Student: This site on the exodeoxyribonuclease 7 small subunit from Chloroflexota is mostly helical, with greasy side chains lying among lysines and acidic residues. How can a nanobody cover the nonpolar parts while accommodating both kinds of charge?

The target is: MTNKNKSSFEAKIEKIEKIIDNLQSSQVGIDDSLILLEEAQNLAIECNKILSDAELKFSELREKFSSNDNLENH

The starting nanobody is: EVQLVESGGGVVQPGGSLRLSCAASGFPFDLFSMAWYRQAAGIERELIASIDTLDTTDYVDSVKGRFTISRDNSENTMYLQMNSLRAEDTGLYYCARVNSWTKEPLYWGQGTLVTVSS

The predicted pose of the binder on its target:
Amino acid sequence: MTNKNKSSFEAKIEKIEKIIDNLQSSQVGIDDSLILLEEAQNLAIECNKILSDAELKFSELREKFSSNDNLENH
Amino acid sequence: EVQLVESGGGVVQPGGSLRLSCAASGFPFDLFSMAWYRQAAGIERELIASIDTLDTTDYVDSVKGRFTISRDNSENTMYLQMNSLRAEDTGLYYCARVNSWTKEPLYWGQGTLVTVSS
């Protein structure tokens, strides 16, 4: 939350945490609990997508740096 | 004990503006998606705007650029700013708590009447 356009990933994690806190405090009935669980699951799926895309980008960068390392080694 | 209470409706001339409010209670407001529906006489209610739990908004084409949905989670209130109103916007406007994926409305308010007439 330190930048003006908070990351979609961070916003989703924060919402998941709020959902879990609500479920642990038993603030809603069973029908609303099921709705909140579904919301948390879908948010988690979206978060995993964001992580997968980031891992791909890091792998591309690592390959580029590894190629440079190989060229400069003895 | 979910309650949704709309306000802000009234009579306005074409081209005018209104701001509708929806006061919500009985559920953790910031954890549920919300929407505005409207109903003209003799027509089924239609979804016109929605806002999810991350403030992502969506609108039907007929109101894009004229209406703005927003929410204030600290006040448990949703708003609809309506600009450039047309006679075709006349109807009852309903606040709804909706399923985030199906958009199925699970709870309704009583509605607030908007009349746009010259």

Tutor: Every structure and change in binding here is a prediction rather than a measurement. Numbering runs sequentially along each chain, without an antibody scheme. In the binder's CDR1 loop, Pro28, Leu31 and Phe32 rest against the target, and Asp30 makes a backbone hydrogen bond to target Lys15. In CDR2, Thr53 and Leu54 also meet that lysine. In CDR3, Arg97 pairs with target Asp32, and Trp101 lies against target Asn42. Each mutant is made from, and compared with, the best design so far, which we call the template.

Student: Is predicted binding tighter or looser after F32Y?

Tutor: Much looser. Binder Phe32 sits against target Asp32, Ile35 and Leu36, whereas the tyrosine mutant cannot be placed reliably. Its added hydroxyl may be hard to accommodate on this largely nonpolar patch.

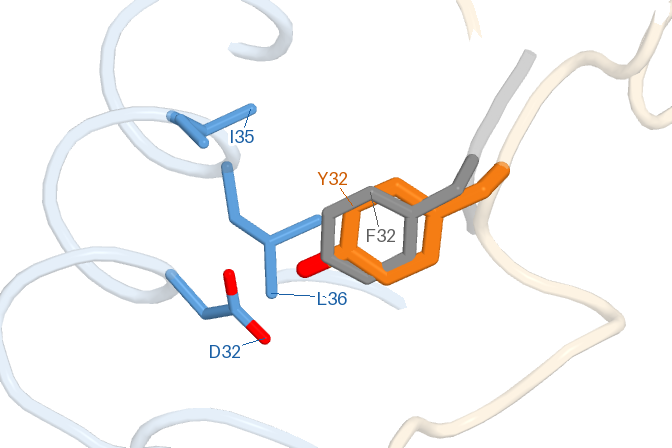
F32Y beside target Asp32, Ile35 and Leu36, with the old side chain gray, the new one orange and target residues blue. Dashes in these pictures mark polar contacts in a single prediction; the discussion ignores those that don't recur across predictions.

Student: I'm deciding whether to order F32L. Is it expected to bind better or worse than the template?

Tutor: Worse; predicted binding drops. Again there is no trustworthy structure. Leucine is still greasy, but probably cannot cover target Ile35 and Leu36 as the flat ring does.

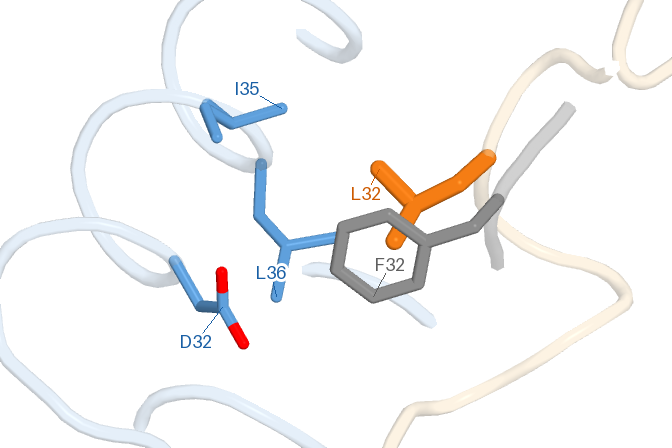
F32L with target Asp32, Ile35 and Leu36.

Student: Would N99R make the binder better?

Tutor: Probably, yes; modelled binding improves. Binder Asn99, in CDR3, only grazes target Glu38, while the longer, positively charged arginine forms a salt bridge with it. That pairing likely explains the gain, and N99R joins the template.

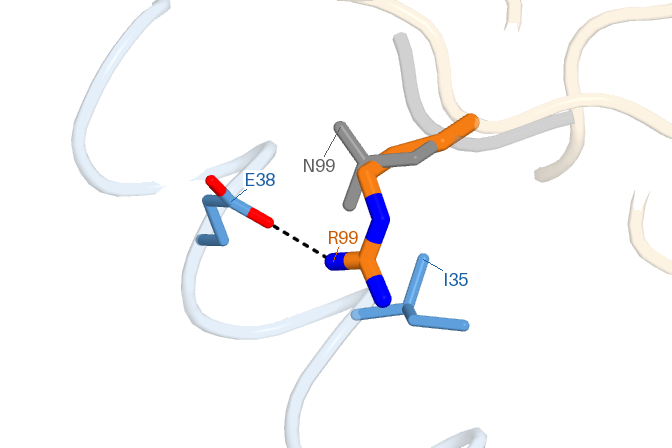
N99R with target Ile35 and Glu38.

Student: True or false: F32R weakens predicted binding.

Tutor: True, and greatly. No dependable arrangement replaces the ring's contacts. Although target Asp32 offers an opposite charge, putting arginine against target Ile35 and Leu36 presumably costs more than any pairing could repay.

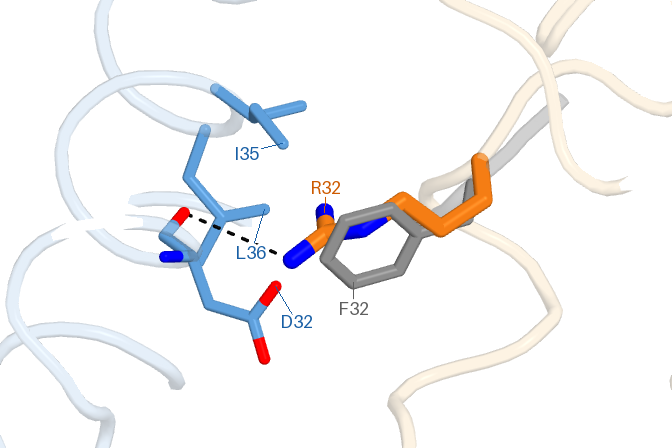
F32R with target Asp32, Ile35 and Leu36.

Student: Does computed binding rise after L54Y?

Tutor: No, it falls steeply. Binder Leu54 touches target Ala11 and Lys15, but tyrosine keeps only Ala11. Neighboring binder Thr53 also loses its hydrogen bonds to target Lys15 and Glu39, suggesting that the bulky ring unsettles CDR2.

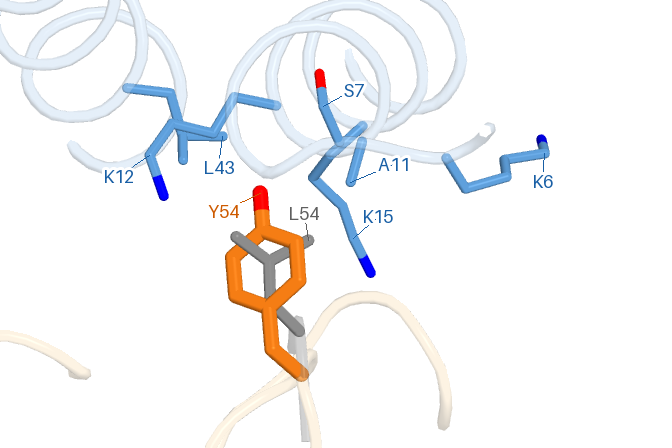
L54Y with target residues including Ala11, Lys12 and Lys15.

Student: Tighter or looser after R97T?

Tutor: Far looser, by prediction. Binder Arg97 forms a salt bridge with target Asp32, and the short, neutral threonine finds no lasting partner. Binder Tyr107 picks up a hydrogen bond to that aspartate, and binder Pro28 meets target Asn22, but these apparently do not compensate.

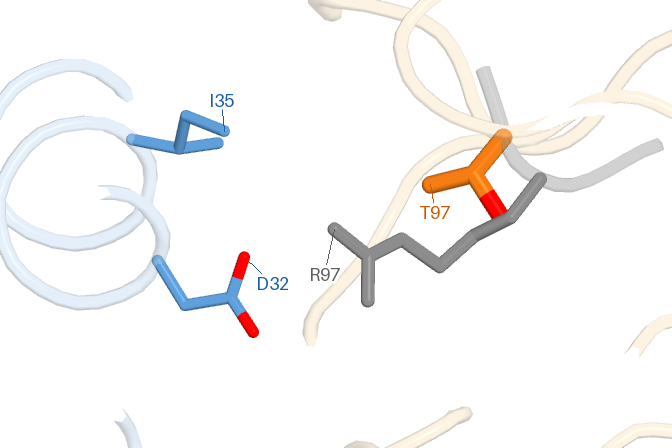
R97T with target Asp32 and Ile35.

Student: If I order D30N, should I expect better or worse binding?

Tutor: Worse; computed binding drops. In the current template, binder Asp30 has a salt bridge to target Lys18 as well as its backbone bond to Lys15. Asparagine keeps only the backbone bond, and binder Thr53 loses its own to target Lys15. Since the two side chains are similar in size, charge seems to matter.

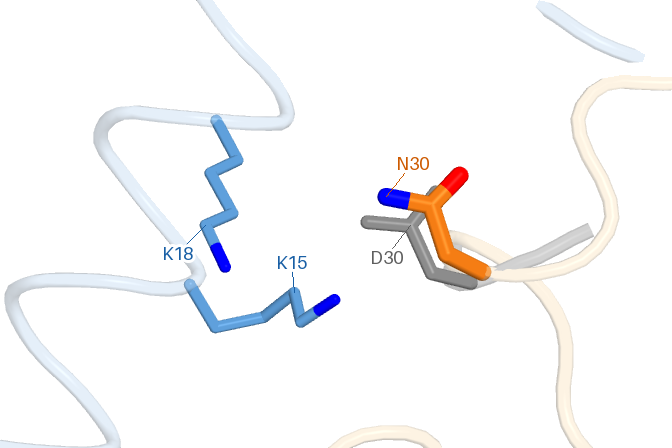
D30N with target Lys15 and Lys18.

Student: Would L54V improve the binder?

Tutor: Probably, yes; it is predicted to bind better. Valine keeps target Ala11 and trades Lys15 for Lys12. Binder Thr53 settles against target Glu39, though it gives up its backbone bond to Lys15. A compact side chain may let the loop sit more comfortably. The template now carries N99R+L54V.

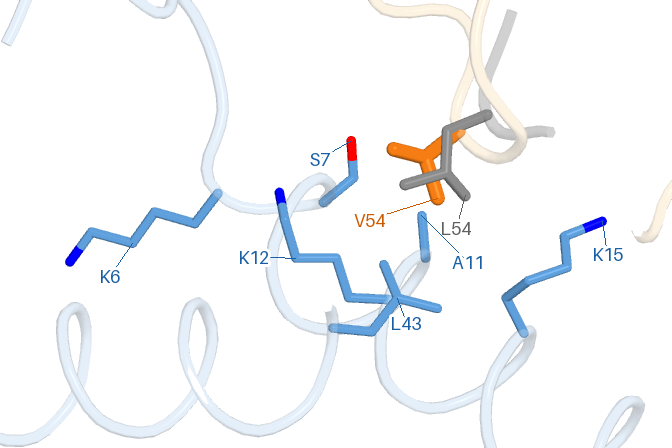
L54V with target residues including Ala11, Lys12 and Lys15.

Student: True or false: T53I makes it a weaker binder.

Tutor: False; predicted binding barely shifts. Isoleucine stays against target Lys15 and Glu39, loses threonine's hydrogen bond to Glu39 and reaches target Leu43. Binder Leu31 also slips off target Leu36. The gains and losses may cancel, and the template keeps threonine.

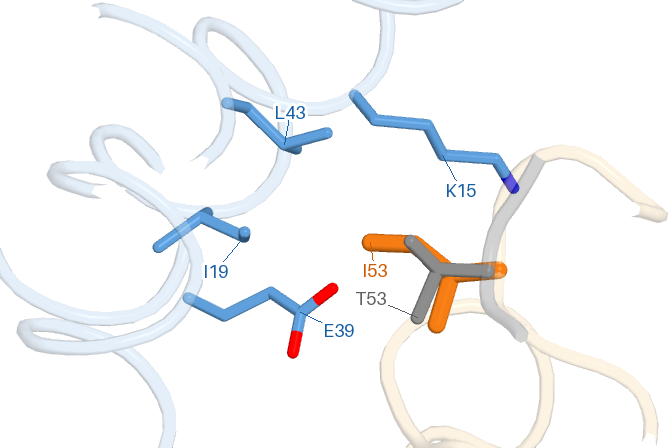
T53I with target Lys15, Ile19, Glu39 and Leu43.

Student: Does modelled binding rise after W101P?

Tutor: No, it stays flat. Binder Trp101 lies against target Asn42, which proline only brushes. Binder Ser100 gains a backbone hydrogen bond to that asparagine, perhaps making up for the missing ring. Tryptophan stays in the template.

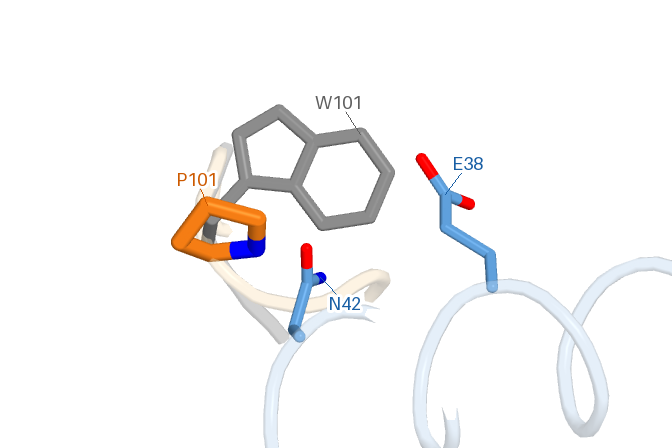
W101P with target Glu38 and Asn42.

Student: Is the predicted grip tighter or looser with R97N?

Tutor: Much looser. The salt bridge to target Asp32 disappears, and asparagine makes no stable contact. Binder Pro28 and Leu31 gain contacts with target Asn22 and Lys15, respectively, but as with threonine, a polar group seems unable to replace arginine's reach and charge.

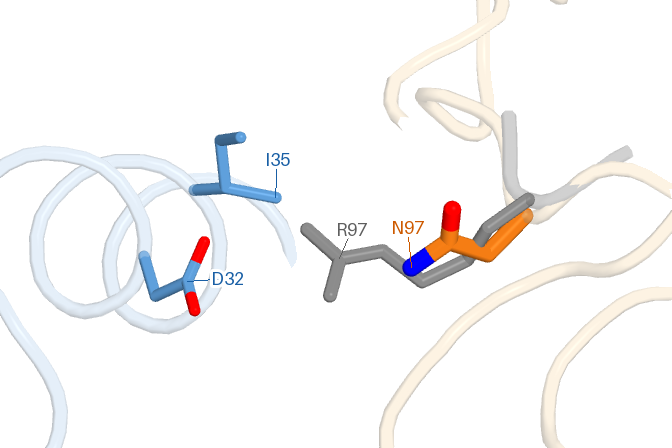
R97N with target Asp32 and Ile35.

Student: I'm considering ordering K103R. Better or worse than the template?

Tutor: Neither; expected binding is about the same. Neither lysine nor arginine at this CDR3 position engages the target consistently, and the charge is unchanged. The substitution is not carried forward.

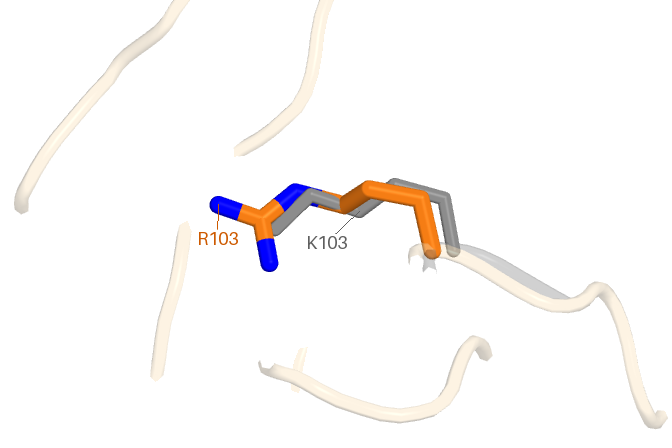
K103R, with no target residue close enough to be drawn.

Student: Would D30S make the binder better?

Tutor: Probably not; the prediction is worse. Binder Asp30 now forms salt bridges with both target Lys15 and Lys18. Serine loses these and the backbone bond, scarcely reaching Lys15, while binder Thr53 stops nestling against target Glu39. This again suggests that the lysines favor an acidic partner.

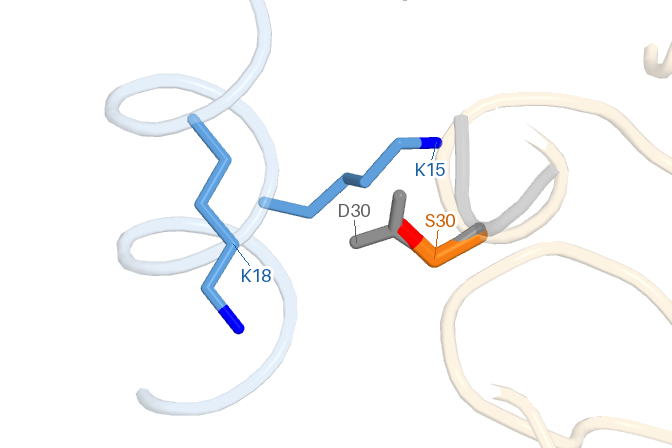
D30S with target Lys15 and Lys18.

Student: True or false: F32W weakens modelled binding.

Tutor: True, by a wide margin. Tryptophan still touches target Asp32, Ile35 and Leu36, and binder Arg99 gains contact with Ile35. However, binder Asp30 loses its salt bridge to target Lys15, and binder Thr53 loses its packing against Glu39. The larger ring may hold its place at its neighbors' expense.

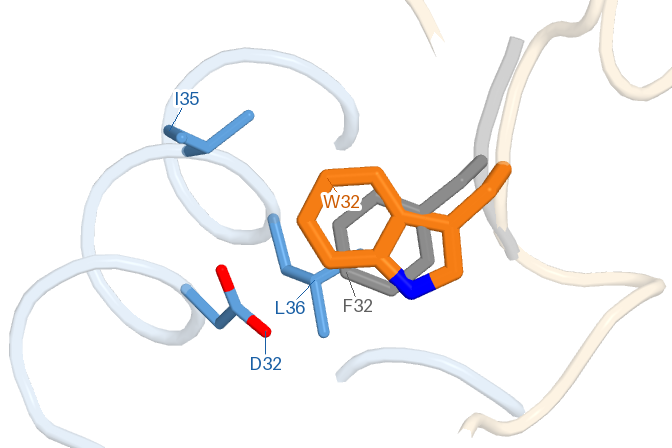
F32W with target Asp32, Ile35 and Leu36.

Student: Does predicted binding rise after Y107R?

Tutor: Yes, it rises. Binder Tyr107, in CDR3, only skims target Asp32, and arginine has no persistent contact, so the contacts do not explain the gain. Longer-range attraction to the target's acidic residues is one possibility. The template becomes N99R+L54V+Y107R.

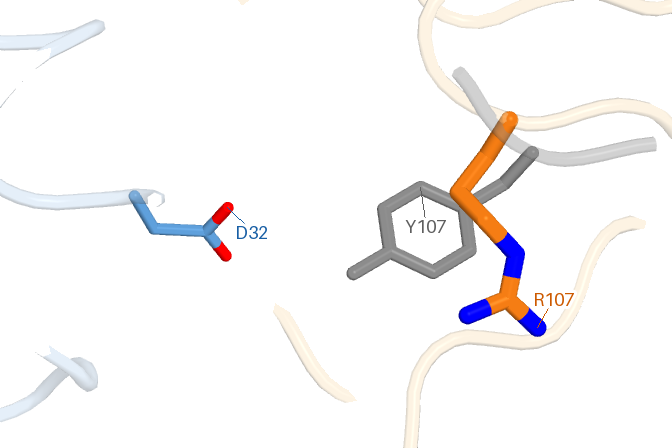
Y107R with target Asp32.

Student: Tighter or looser after L31F?

Tutor: Far looser in the prediction. Binder Leu31 fits among target Lys18, Ile19, Asn22 and Leu36, while the phenylalanine mutant has no convincing placement. A broad, rigid ring may be too large for that space.

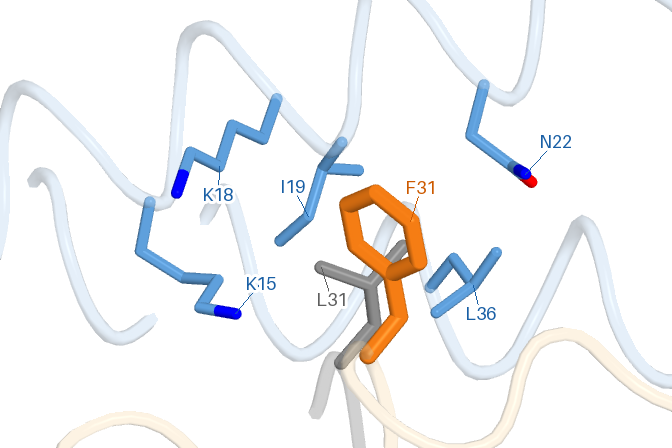
L31F with target Lys15, Lys18, Ile19, Asn22 and Leu36.

Student: Suppose I order V54Y. Should it bind better or worse?

Tutor: Much worse; computed binding drops sharply. Tyrosine keeps valine's contacts with target Ala11 and Lys12, but binder Asp30 loses its backbone bond and both salt bridges. New contacts from binder Pro28 to target Asn22 and binder Thr53 to target Lys15 do not rescue it. As with L54Y, bulk here appears to disturb the surrounding interface.

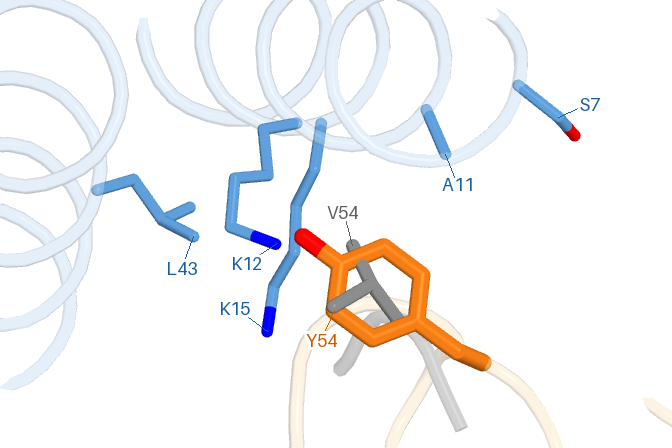
V54Y with target residues including Ala11, Lys12 and Lys15.

Student: Would L31E be an improvement?

Tutor: Probably not; predicted binding looks far worse. No reliable structure shows what replaces leucine's contacts. Target Lys18 is close, but so are Ile19 and Leu36, and stripping water from a carboxylate beside those nonpolar residues is likely costly.

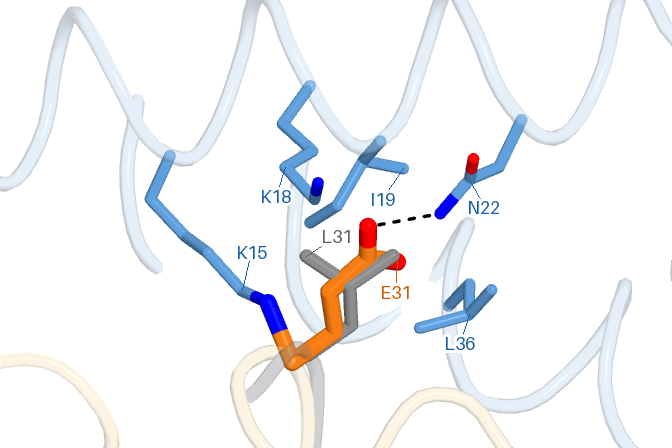
L31E with target Lys15, Lys18, Ile19, Asn22 and Leu36.

Student: True or false: D30H makes it a weaker binder.

Tutor: True; it is predicted to be much weaker. Histidine keeps none of aspartate's bonds to target Lys15 and Lys18. Binder Thr53, Val54 and Trp101 also lose packing against target Glu39, Lys12 and Ile45, respectively. Adding bulk while removing the negative charge may explain why the damage spreads.

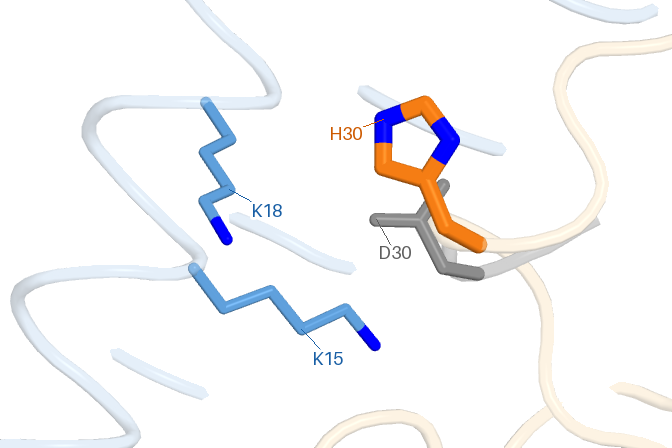
D30H with target Lys15 and Lys18.

Student: Which design comes out best overall?

Tutor: The one carrying L54V+N99R+Y107R. It is predicted to bind far better than the start, with moderate confidence in the modelled interface.

Its sequence is: EVQLVESGGGVVQPGGSLRLSCAASGFPFDLFSMAWYRQAAGIERELIASIDTVDTTDYVDSVKGRFTISRDNSENTMYLQMNSLRAEDTGLYYCARVRSWTKEPLRWGQGTLVTVSS

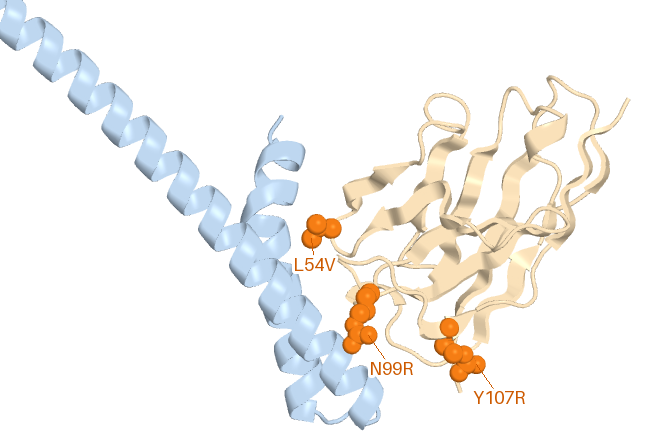
The whole final complex, with the target pale blue, the binder pale orange and the side chains changed by L54V+N99R+Y107R as orange spheres.

Student: So what does this target want from a binder?

Tutor: The predictions favor a closely fitted nonpolar center flanked by matching charges. Binder Leu31 and Phe32 cover target Ile19, Ile35 and Leu36, and every replacement tried for them fares worse. Binder Asp30 supplies a negative charge for target Lys15 and Lys18, while binder Arg97 and Arg99 supply long, positive side chains for target Asp32 and Glu38.

They also favor compact valine at binder position 54 and, for less clear reasons, arginine at 107. Binder positions 53, 101 and 103 each tolerate the one substitution tried, without benefit. What they argue against is charge or extra bulk at binder positions 31 and 32, tyrosine at 54, and giving up the salt bridges at 30 or 97.